Researcher: The target is the N-terminal domain of a PadR family transcription regulator from Archaea.
Target sequence: MAYERLVEKITRENLWLYVMRLLMDRPMYAYEIRERISEEFGFEPATITVYVVLYAMEREGLLSSFKEESAGKKVARRYYRPTEKGIETFRRGVDLLKETARRLSPPG
Starting nanobody, numbered straight along the chain: QVQLQESGGGLVQAGGSLTLSCAVSGLTFSTFAYGWFRQAPGKEREFVAAIMERDGVTYYTDSVKGRFTISRDNAKNTVFLQMNSLKPEDTAVYYCAAIYLIRRGGGGSFKLKFYWGQGTQVTVSS

Modelled complex:
């Protein structure tokens, strides 16, 4: 129970960290982000959770979005990319996680 | 005391249309996002459509894109799902959900809370 709650807190409830990490590599659209989170980080967020998180991140200024049509498709997709604020916020989040793990480690 | 009540389900022939309604009470309607989900027998509940709280941004699962339209009427505290060009594969119990995004400090930390309706059956005959 305690461990499982910790896993939930650092994955699904802070999905923004994983989204940001992926988008620092290149812009992606929502379906792609969901699949990459599963592949790279080993947990499967619900589709609706990804949509809501992306929407909220954009509203907070952590991401911006644009539409781009593929050459072989007539349907434009909404791609997301980090903002400068998003990258800074992500770095602070990772630093917090690193420091927390360091402080909890046994001496040595 | 949050209540979501779906209505408008029923039996319809393939190619037909239905409009589902979801009456919402016990919350501040305009501060929530809303979604429709569906569950066919023996399958897990799946996402169908969502509408965001402020900008009216909508999302759809691929299998319903172009056929289904989610909308909301803030004056009536009601969410709708217009379903056109129905297929037997659309047969399911449809659930309305209110989705509250709990913002936790800065930095994009979010937690979702869901309030569910009881569901309405949609059956599409061939």
């Amino acid at each position: 129970m305690a461990y499982e709650r910790l896993v939930e807190k650092i994955t699904r409830e802070n999905l923004w960290l994983y989204v940001m990490r992926l988008l620092m590599d290149r812009p992606m659209y929502a379906y792609e982000i969901r699949e990459r989170i599963s592949e790279e980080f080993g947990f499967e967020p619900a589709t609706i959770t990804v949509y809501v998180v992306l929407y909220a991140m954009e509203r907070e200024g952590l991401l911006s979005s644009f539409k781009e049509e593929s050459a072989g498709k007539k349907v434009a997709r909404r791609y997301y990319r980090p903002t400068e604020k998003g990258i800074e916020t992500f770095r602070r989040g990772v630093d917090l996680l690193k420091e927390t793990a360091r402080r909890l480690s046994p001496p040595g | 005391q949050v209540q979501l009540q779906e209505s408008g389900g029923g039996l319809v022939q393939a190619g037909g249309s239905l409009t589902l309604s979801c009456a919402v009470s016990g919350l501040t309607f305009s501060t929530f996002a809303y979604g429709w989900f569906r569950q066919a027998p023996g399958k897990e509940r799946e996402f169908v459509a969502a509408i965001m709280e402020r900008d009216g941004v909508t999302y759809y699962t691929d299998s319903v894109k172009g056929r289904f339209t989610i909308s909301r009427d803030n004056a009536k505290n009601t969410v709708f799902l217009q379903m056109n060009s129905l297929k037997p594969e659309d047969t399911a119990v449809y659930y309305c959900a209110a989705i509250y995004l709990i913002r936790r400090g800065g930095g994009g930390s979010f937690k979702l809370k869901f309030y569910w309706g009881q569901g309405t059956q949609v059956t599409v005959s061939s």
Both the structures and every effect on binding discussed here come from a structure prediction model; none was measured in a laboratory.

The first candidate has one swap in CDR3, R104->T. How does it fare against the reference, the starting nanobody?

Modeller: It is about as likely to bind, by the model, so the reference stays. R104 sits near the target's K9, a like charge, and T104 makes no lasting contact. Removing the repulsion probably brings little because the arginine had no favorable contact there to build on.

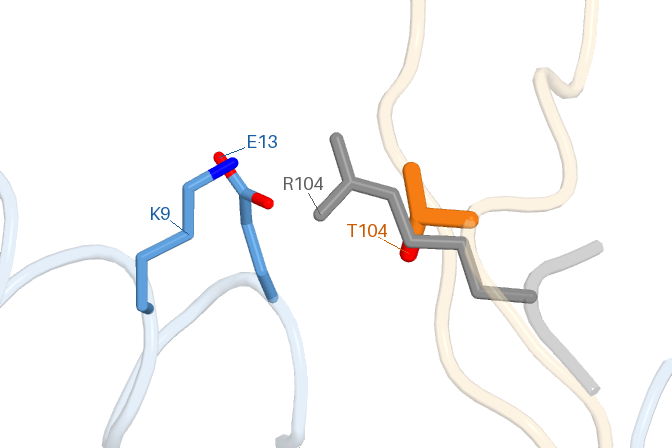
Binder swap R104->T near target residues K9 and E13, with the old side chain gray, the new one orange and the target's residues blue. Only one of the repeated predictions is pictured each time, with dashes for its possible hydrogen bonds; the text goes by what most predictions agree on, which may be fewer bonds.

Researcher: Next, three swaps together: D55->T in CDR2, with G107->D and F114->H in CDR3.

Modeller: Much less likely to bind, by the model, and not carried forward. The complex has no reliable placement, so there are no new contacts to read. In the reference, D55 and G107 touch the target only lightly, while F114 rests on the target's I48. One possible factor is the new negative charge of D107 near the target's E60, but the three swaps can't be separated.

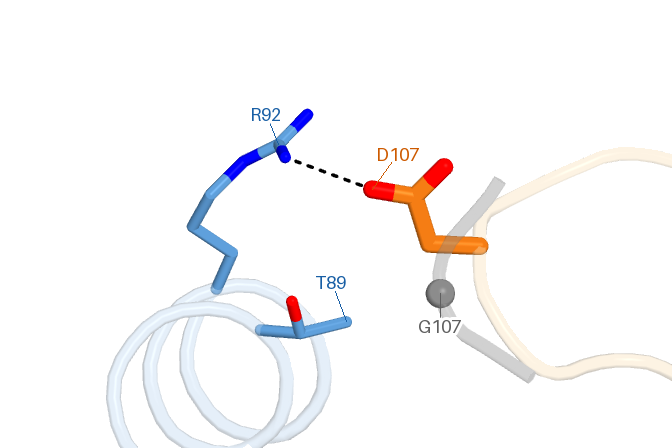
Binder swap G107->D, drawn with target residues T89 and R92.

Researcher: Now D55->G in CDR2 with R103->Y and S109->N in CDR3.

Modeller: No real change in predicted binding, so the reference stands. That is notable, because R103 has a salt bridge with the target's E60 and Y103 has no lasting contact at all. S109 gives up its hydrogen bond to the target's N14, and N109 only grazes E13. Meanwhile the binder's unchanged E53 picks up the target's Y55, which may offset some of the loss.

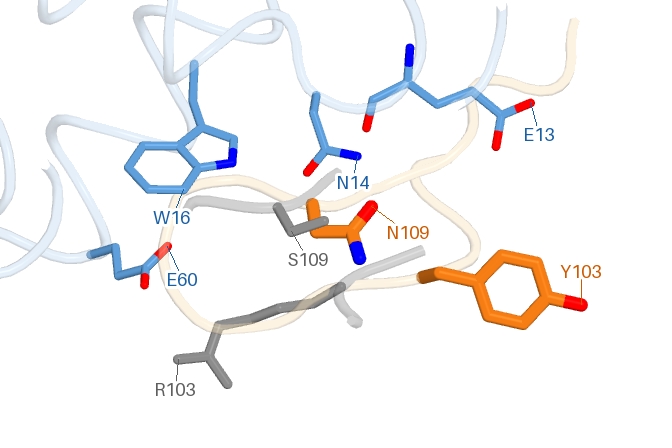
Binder swaps R103->Y and S109->N near target residues E13, N14, W16 and E60.

Researcher: What about R54->T in CDR2 with R103->A and R104->K in CDR3?

Modeller: Again level with the reference, which is kept. R54 lies against the target's R59 despite the matching charge; T54 just brushes R59 and Y55. A103 loses the salt bridge to E60, as Y103 did, and K104 finds no partner. The neighboring D55 now hydrogen-bonds to the target's Y55, a plausible compensation.

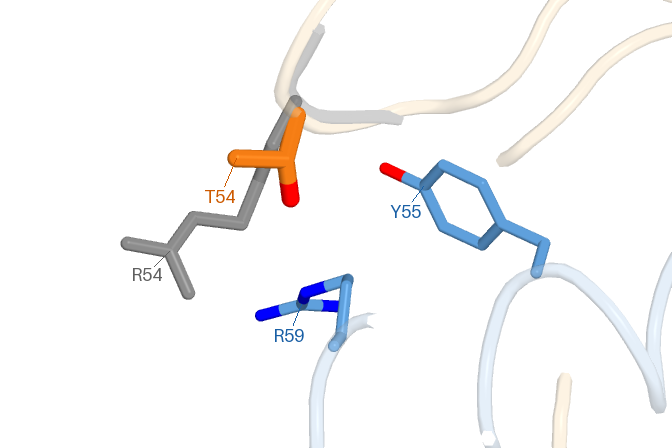
Binder swap R54->T near target residues Y55 and R59.

Researcher: Then R54->A alone.

Modeller: Predicted binding hardly moves, and the reference remains. A54 only skims the target's Y55 and R59, and D55 gains the same hydrogen bond to Y55. Losing the arginine removes both a contact and a like-charge clash with R59, so the two may roughly cancel.

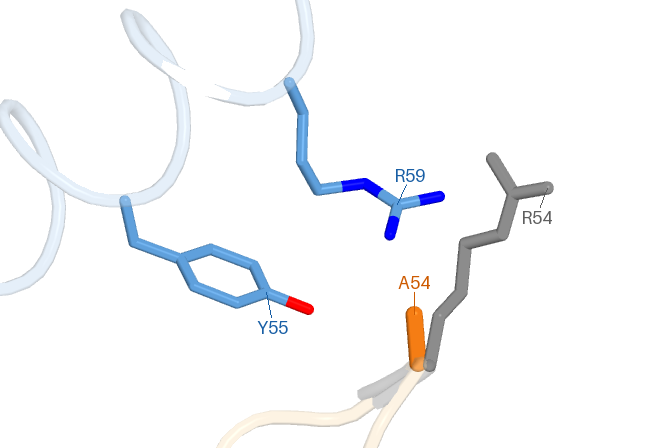
Binder swap R54->A near target residues Y55 and R59.

Researcher: G105->K, in the middle of CDR3?

Modeller: The model sees no meaningful difference, so the swap is dropped. Neither G105 nor K105 has a lasting contact with the target. This part of the loop probably points away from it, where even a long charged side chain has little to act on.

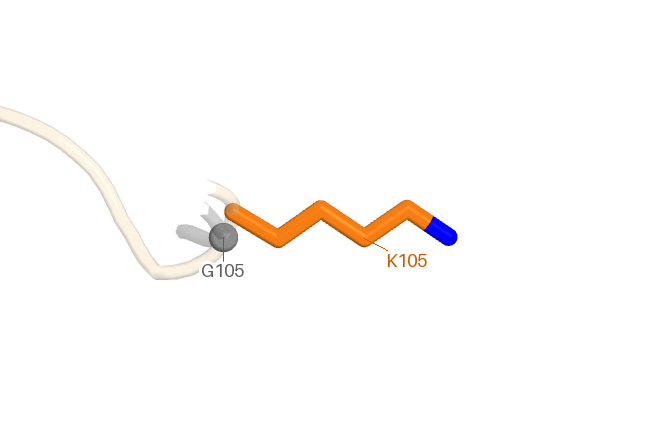
Binder swap G105->K, with no target residue close enough to be drawn.

Researcher: The next candidate joins D55->R in CDR2 to G105->S and K111->R in CDR3.

Modeller: About as likely to bind as the reference, by the model, and not adopted. R55 loses the light touch D55 had on the target's Y55 and R59, and S105 is as idle as the glycine. R111 still lies against the target's E13, as K111 does, but also comes near K9. Keeping the positive charge beside E13 likely keeps that contact.

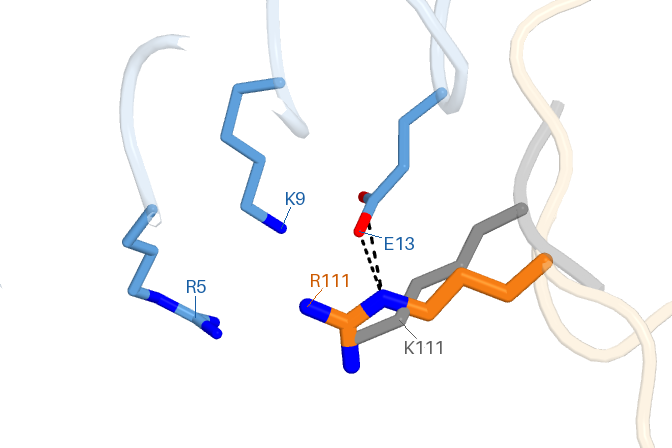
Binder swap K111->R near target residues R5, K9 and E13.

Researcher: Three CDR3 swaps now: R104->H, G107->S and L112->F.

Modeller: Another predicted tie, and the reference holds. H104 makes no lasting contact, and S107 still lightly touches the target's W16 and E60. F112 keeps L112's contacts with T49 and V52 and adds V53, as a larger nonpolar side chain might. The extra contact brings no predicted gain in this company.

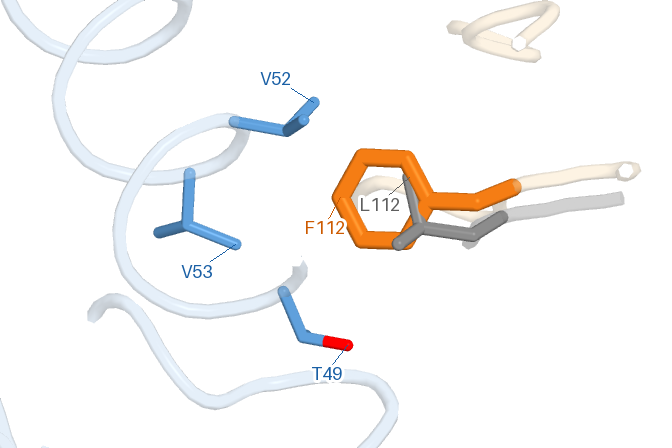
Binder swap L112->F near target residues T49, V52 and V53.

Researcher: Here L112->F returns, with M52->L in CDR2 and G107->H in CDR3.

Modeller: Binding becomes much less likely, by the model, and the reference stays. The pose is too uncertain to show what the new side chains do. M52 had rested on the target's V52 and Y55. Since L112->F was tolerated in the previous group, suspicion shifts toward M52->L, G107->H or the combination, but nothing isolates them.

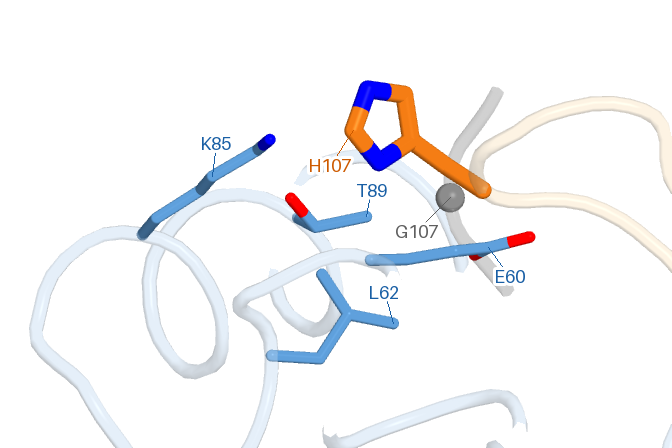
Binder swap G107->H near target residues E60, L62, K85 and T89.

Researcher: And G105->N by itself?

Modeller: Little to separate it from the reference, which is retained. N105 has no lasting contact with the target, like K105 and S105 before it. The hydrogen bond from G108's backbone to the target's E60 disappears, without a clear predicted cost.

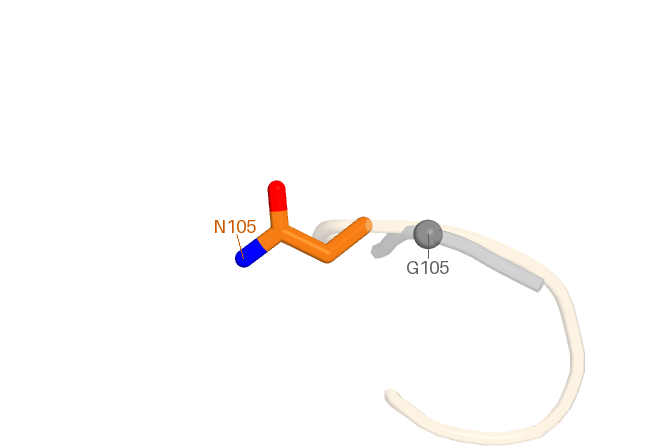
Binder swap G105->N, with no target residue close enough to be drawn.

Researcher: V57->I in CDR2?

Modeller: Also on a par with the reference, so it isn't carried forward. V57 rests on the target's Y55, whereas I57 just grazes R78. E53 and the backbone of R54 both pick up contacts with Y55, so that tyrosine stays covered, which may explain the tie.

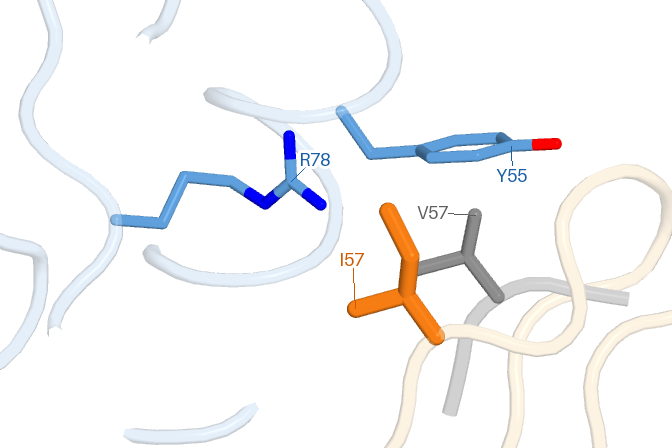
Binder swap V57->I near target residues Y55 and R78.

Researcher: Now M52->F and Y59->E in CDR2 with G108->L in CDR3.

Modeller: This candidate is more likely to bind, by the model, and all three swaps enter the reference. F52 covers the target's Y51 as well as V52 and Y55. E59 stays against Y51 and adds a salt bridge with R78 and a hydrogen bond to Y80. L108 reaches W16, A56, M57, E60 and L62, where the glycine had only a backbone hydrogen bond to E60. Added nonpolar surface and a matched charge plausibly help, though the shares of the three are unknown.

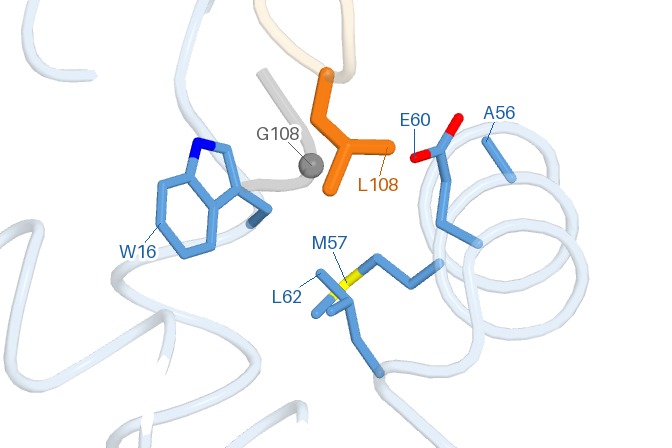
Binder swap G108->L near target residues W16, A56, M57, E60 and L62.

Researcher: On that new reference, G56->R in CDR2 with I99->V and R103->D in CDR3?

Modeller: A large predicted loss; the reference is unchanged. I99 rests on the target's I48, while G56 and R103 have no lasting contact in the current reference. The new complex isn't placed reliably, so the contacts don't explain the fall or say which swap drives it.

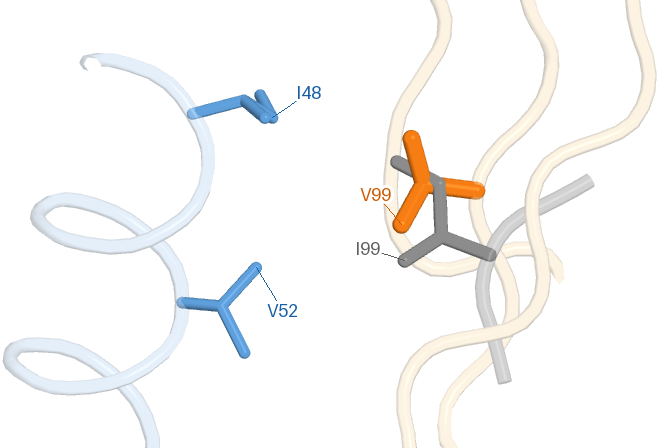
Binder swap I99->V near target residues I48 and V52.

Researcher: F52->L in CDR2, plus R104->K and S109->T in CDR3?

Modeller: Less likely to bind, by the model, so the reference keeps F52, R104 and S109. L52 still meets the target's Y51 and Y55 but loses V52, perhaps because it is smaller than phenylalanine. K104 lacks the salt bridge R104 now has with E13, yet stays near K9. T109 actually gains a hydrogen bond to N14, so that contact doesn't account for the loss. The swaps came together, so the blame stays shared.

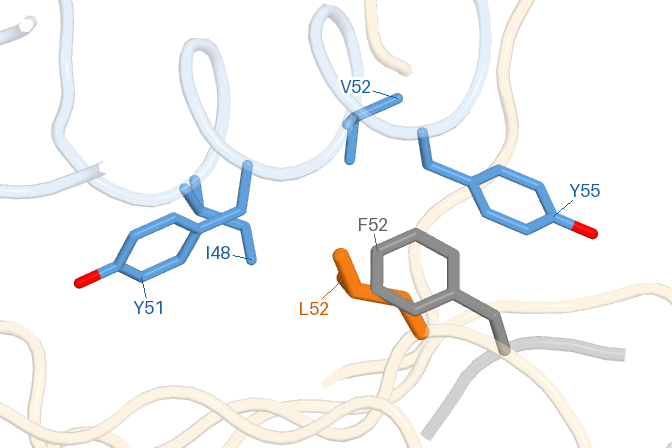
Binder swap F52->L near target residues I48, Y51, V52 and Y55.

Researcher: R104->T comes back, now with G107->P and F114->M, all in CDR3.

Modeller: A predicted gain, and the three swaps join the reference. T104 replaces the salt bridge to the target's E13 with a hydrogen bond and no longer puts a positive charge near K9. P107 rests on E60, where G107 had no lasting contact. M114 loses F114's hold on I48, so not every change adds contact. R104->T alone made no difference on the starting design, so the gain may depend on its partners or on the altered background.

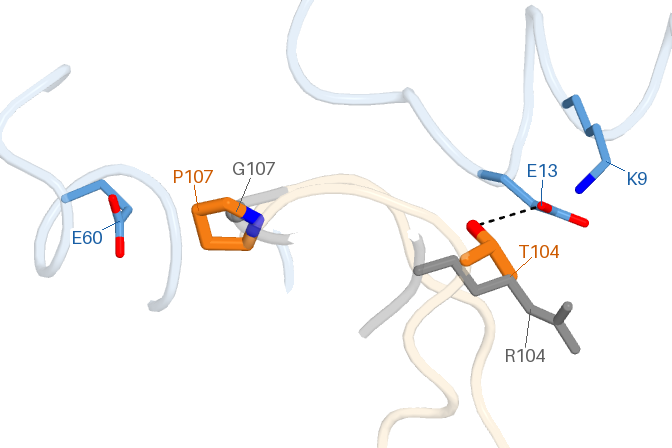
Binder swaps R104->T and G107->P near target residues K9, E13 and E60.

Researcher: Three aromatic swaps in CDR3 next: L101->Y, L108->F and L112->Y.

Modeller: Much less likely to bind, by the model, and rejected. Y101 still lies on the target's V52. F108 keeps W16, E60 and L62 but loses A56 and M57; Y112 loses V52 while gaining a hydrogen bond to T49. T104 and P107 also lose their packing contacts. Bulkier rings may fit this surface less well than leucines, but the group hides which one matters.

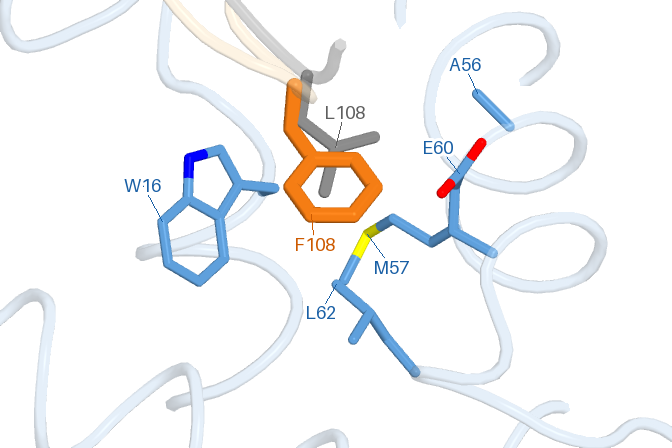
Binder swap L108->F near target residues W16, A56, M57, E60 and L62.

Researcher: S109->D, alone?

Modeller: A steep predicted drop, and here a single swap is responsible. S109 hydrogen-bonds to the target's N14; D109 has no lasting contact. The likely reason is its negative charge close to the target's E13. T104's contacts with E13 and E59's salt bridge with R78 vanish too.

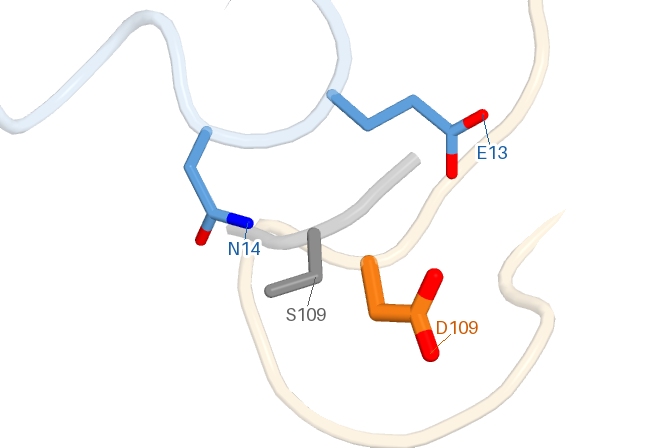
Binder swap S109->D near target residues E13 and N14.

Researcher: R54->A again, alone, on the current reference?

Modeller: This time it is more likely to bind, by the model, and A54 enters the reference. R54 had lain against the target's R59, like charge to like charge; A54 only skims R59 and Y55. The binder's F32, in CDR1, now reaches V52 and Y55, and D55 hydrogen-bonds to Y55. Relief from repulsion is a reasonable inference, but the contacts don't show why the same swap was neutral on the starting design.

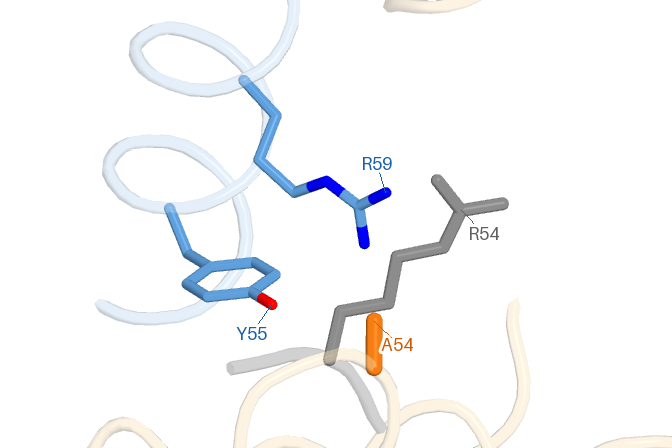
Binder swap R54->A near target residues Y55 and R59.

Researcher: F52->I and A54->L in CDR2, with I99->Q in CDR3?

Modeller: Far less likely to bind, by the model, so the reference stands. I52 leaves the target's V52 and Y55 for I48 and Y51, L54 lies on Y51 and R78, and Q99 merely grazes I48, which I99 had covered. A polar side chain suits that nonpolar spot poorly, a plausible contributor, though the three swaps can't be told apart.

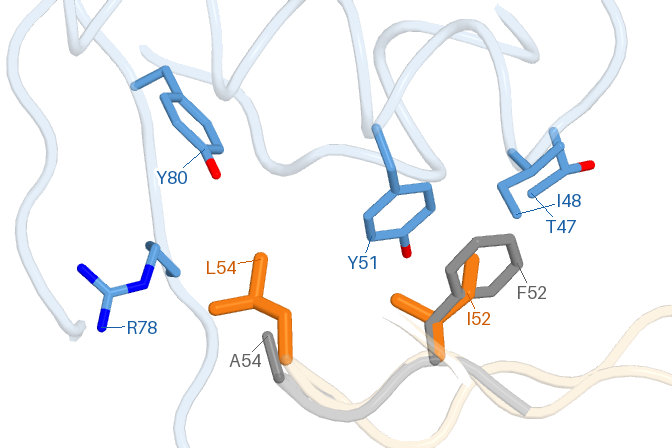
Binder swaps F52->I and A54->L near target residues T47, I48, Y51, R78 and Y80, with the old binder laid onto the new pose.

Researcher: Which design stands as the best overall?

Modeller: The one carrying M52->F, R54->A, Y59->E, R104->T, G107->P, G108->L and F114->M. The model rates it far more likely to bind than the starting nanobody.
Final nanobody: QVQLQESGGGLVQAGGSLTLSCAVSGLTFSTFAYGWFRQAPGKEREFVAAIFEADGVTEYTDSVKGRFTISRDNAKNTVFLQMNSLKPEDTAVYYCAAIYLIRTGGPLSFKLKMYWGQGTQVTVSS

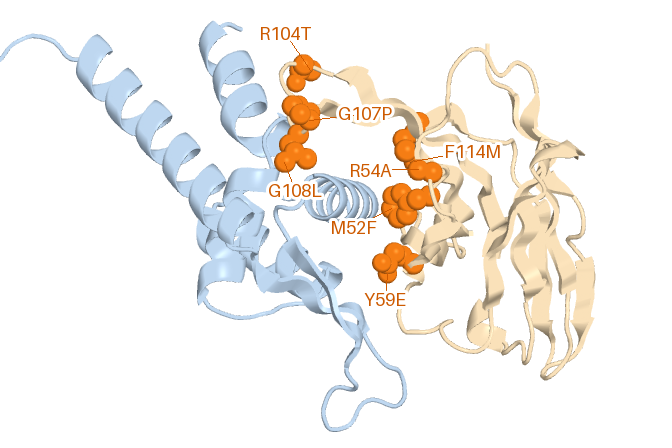
The whole final complex, with the target pale blue, the binder pale orange and the side chains that differ from the start as orange spheres.

Researcher: So what does this target want from a binder?

Modeller: The predictions favor a nonpolar core with matched charges around it. In the binder, F52 and F32 cover the target's V52 and Y55, I99 and F47 cover I48, and L112 covers I48, T49 and V52. L108 fills the patch around W16, A56, M57 and L62. Position 52 seems to want phenylalanine: leucine and isoleucine appear only in groups that lose, though never alone. Position 99 seems to want isoleucine, with the same doubt about valine and glutamine.

At the edge, an acid at 59 suits the target's R78, and a small, neutral, polar threonine at 104 can meet E13 without crowding K9. Proline at 107 belongs to a group that gains, while serine there is neutral on the starting design.

The clearest warning is against a negative charge at 109, beside E13, because that swap was judged alone. An arginine at 54, facing R59, is also best avoided in the improved design, though losing it made no difference at the start. Position 105 is a poor place to look for gains: lysine and asparagine alone, and serine in a group, all leave predicted binding about level. Nor does every lost contact cost something, since R103's salt bridge with E60 could go without a clear predicted penalty.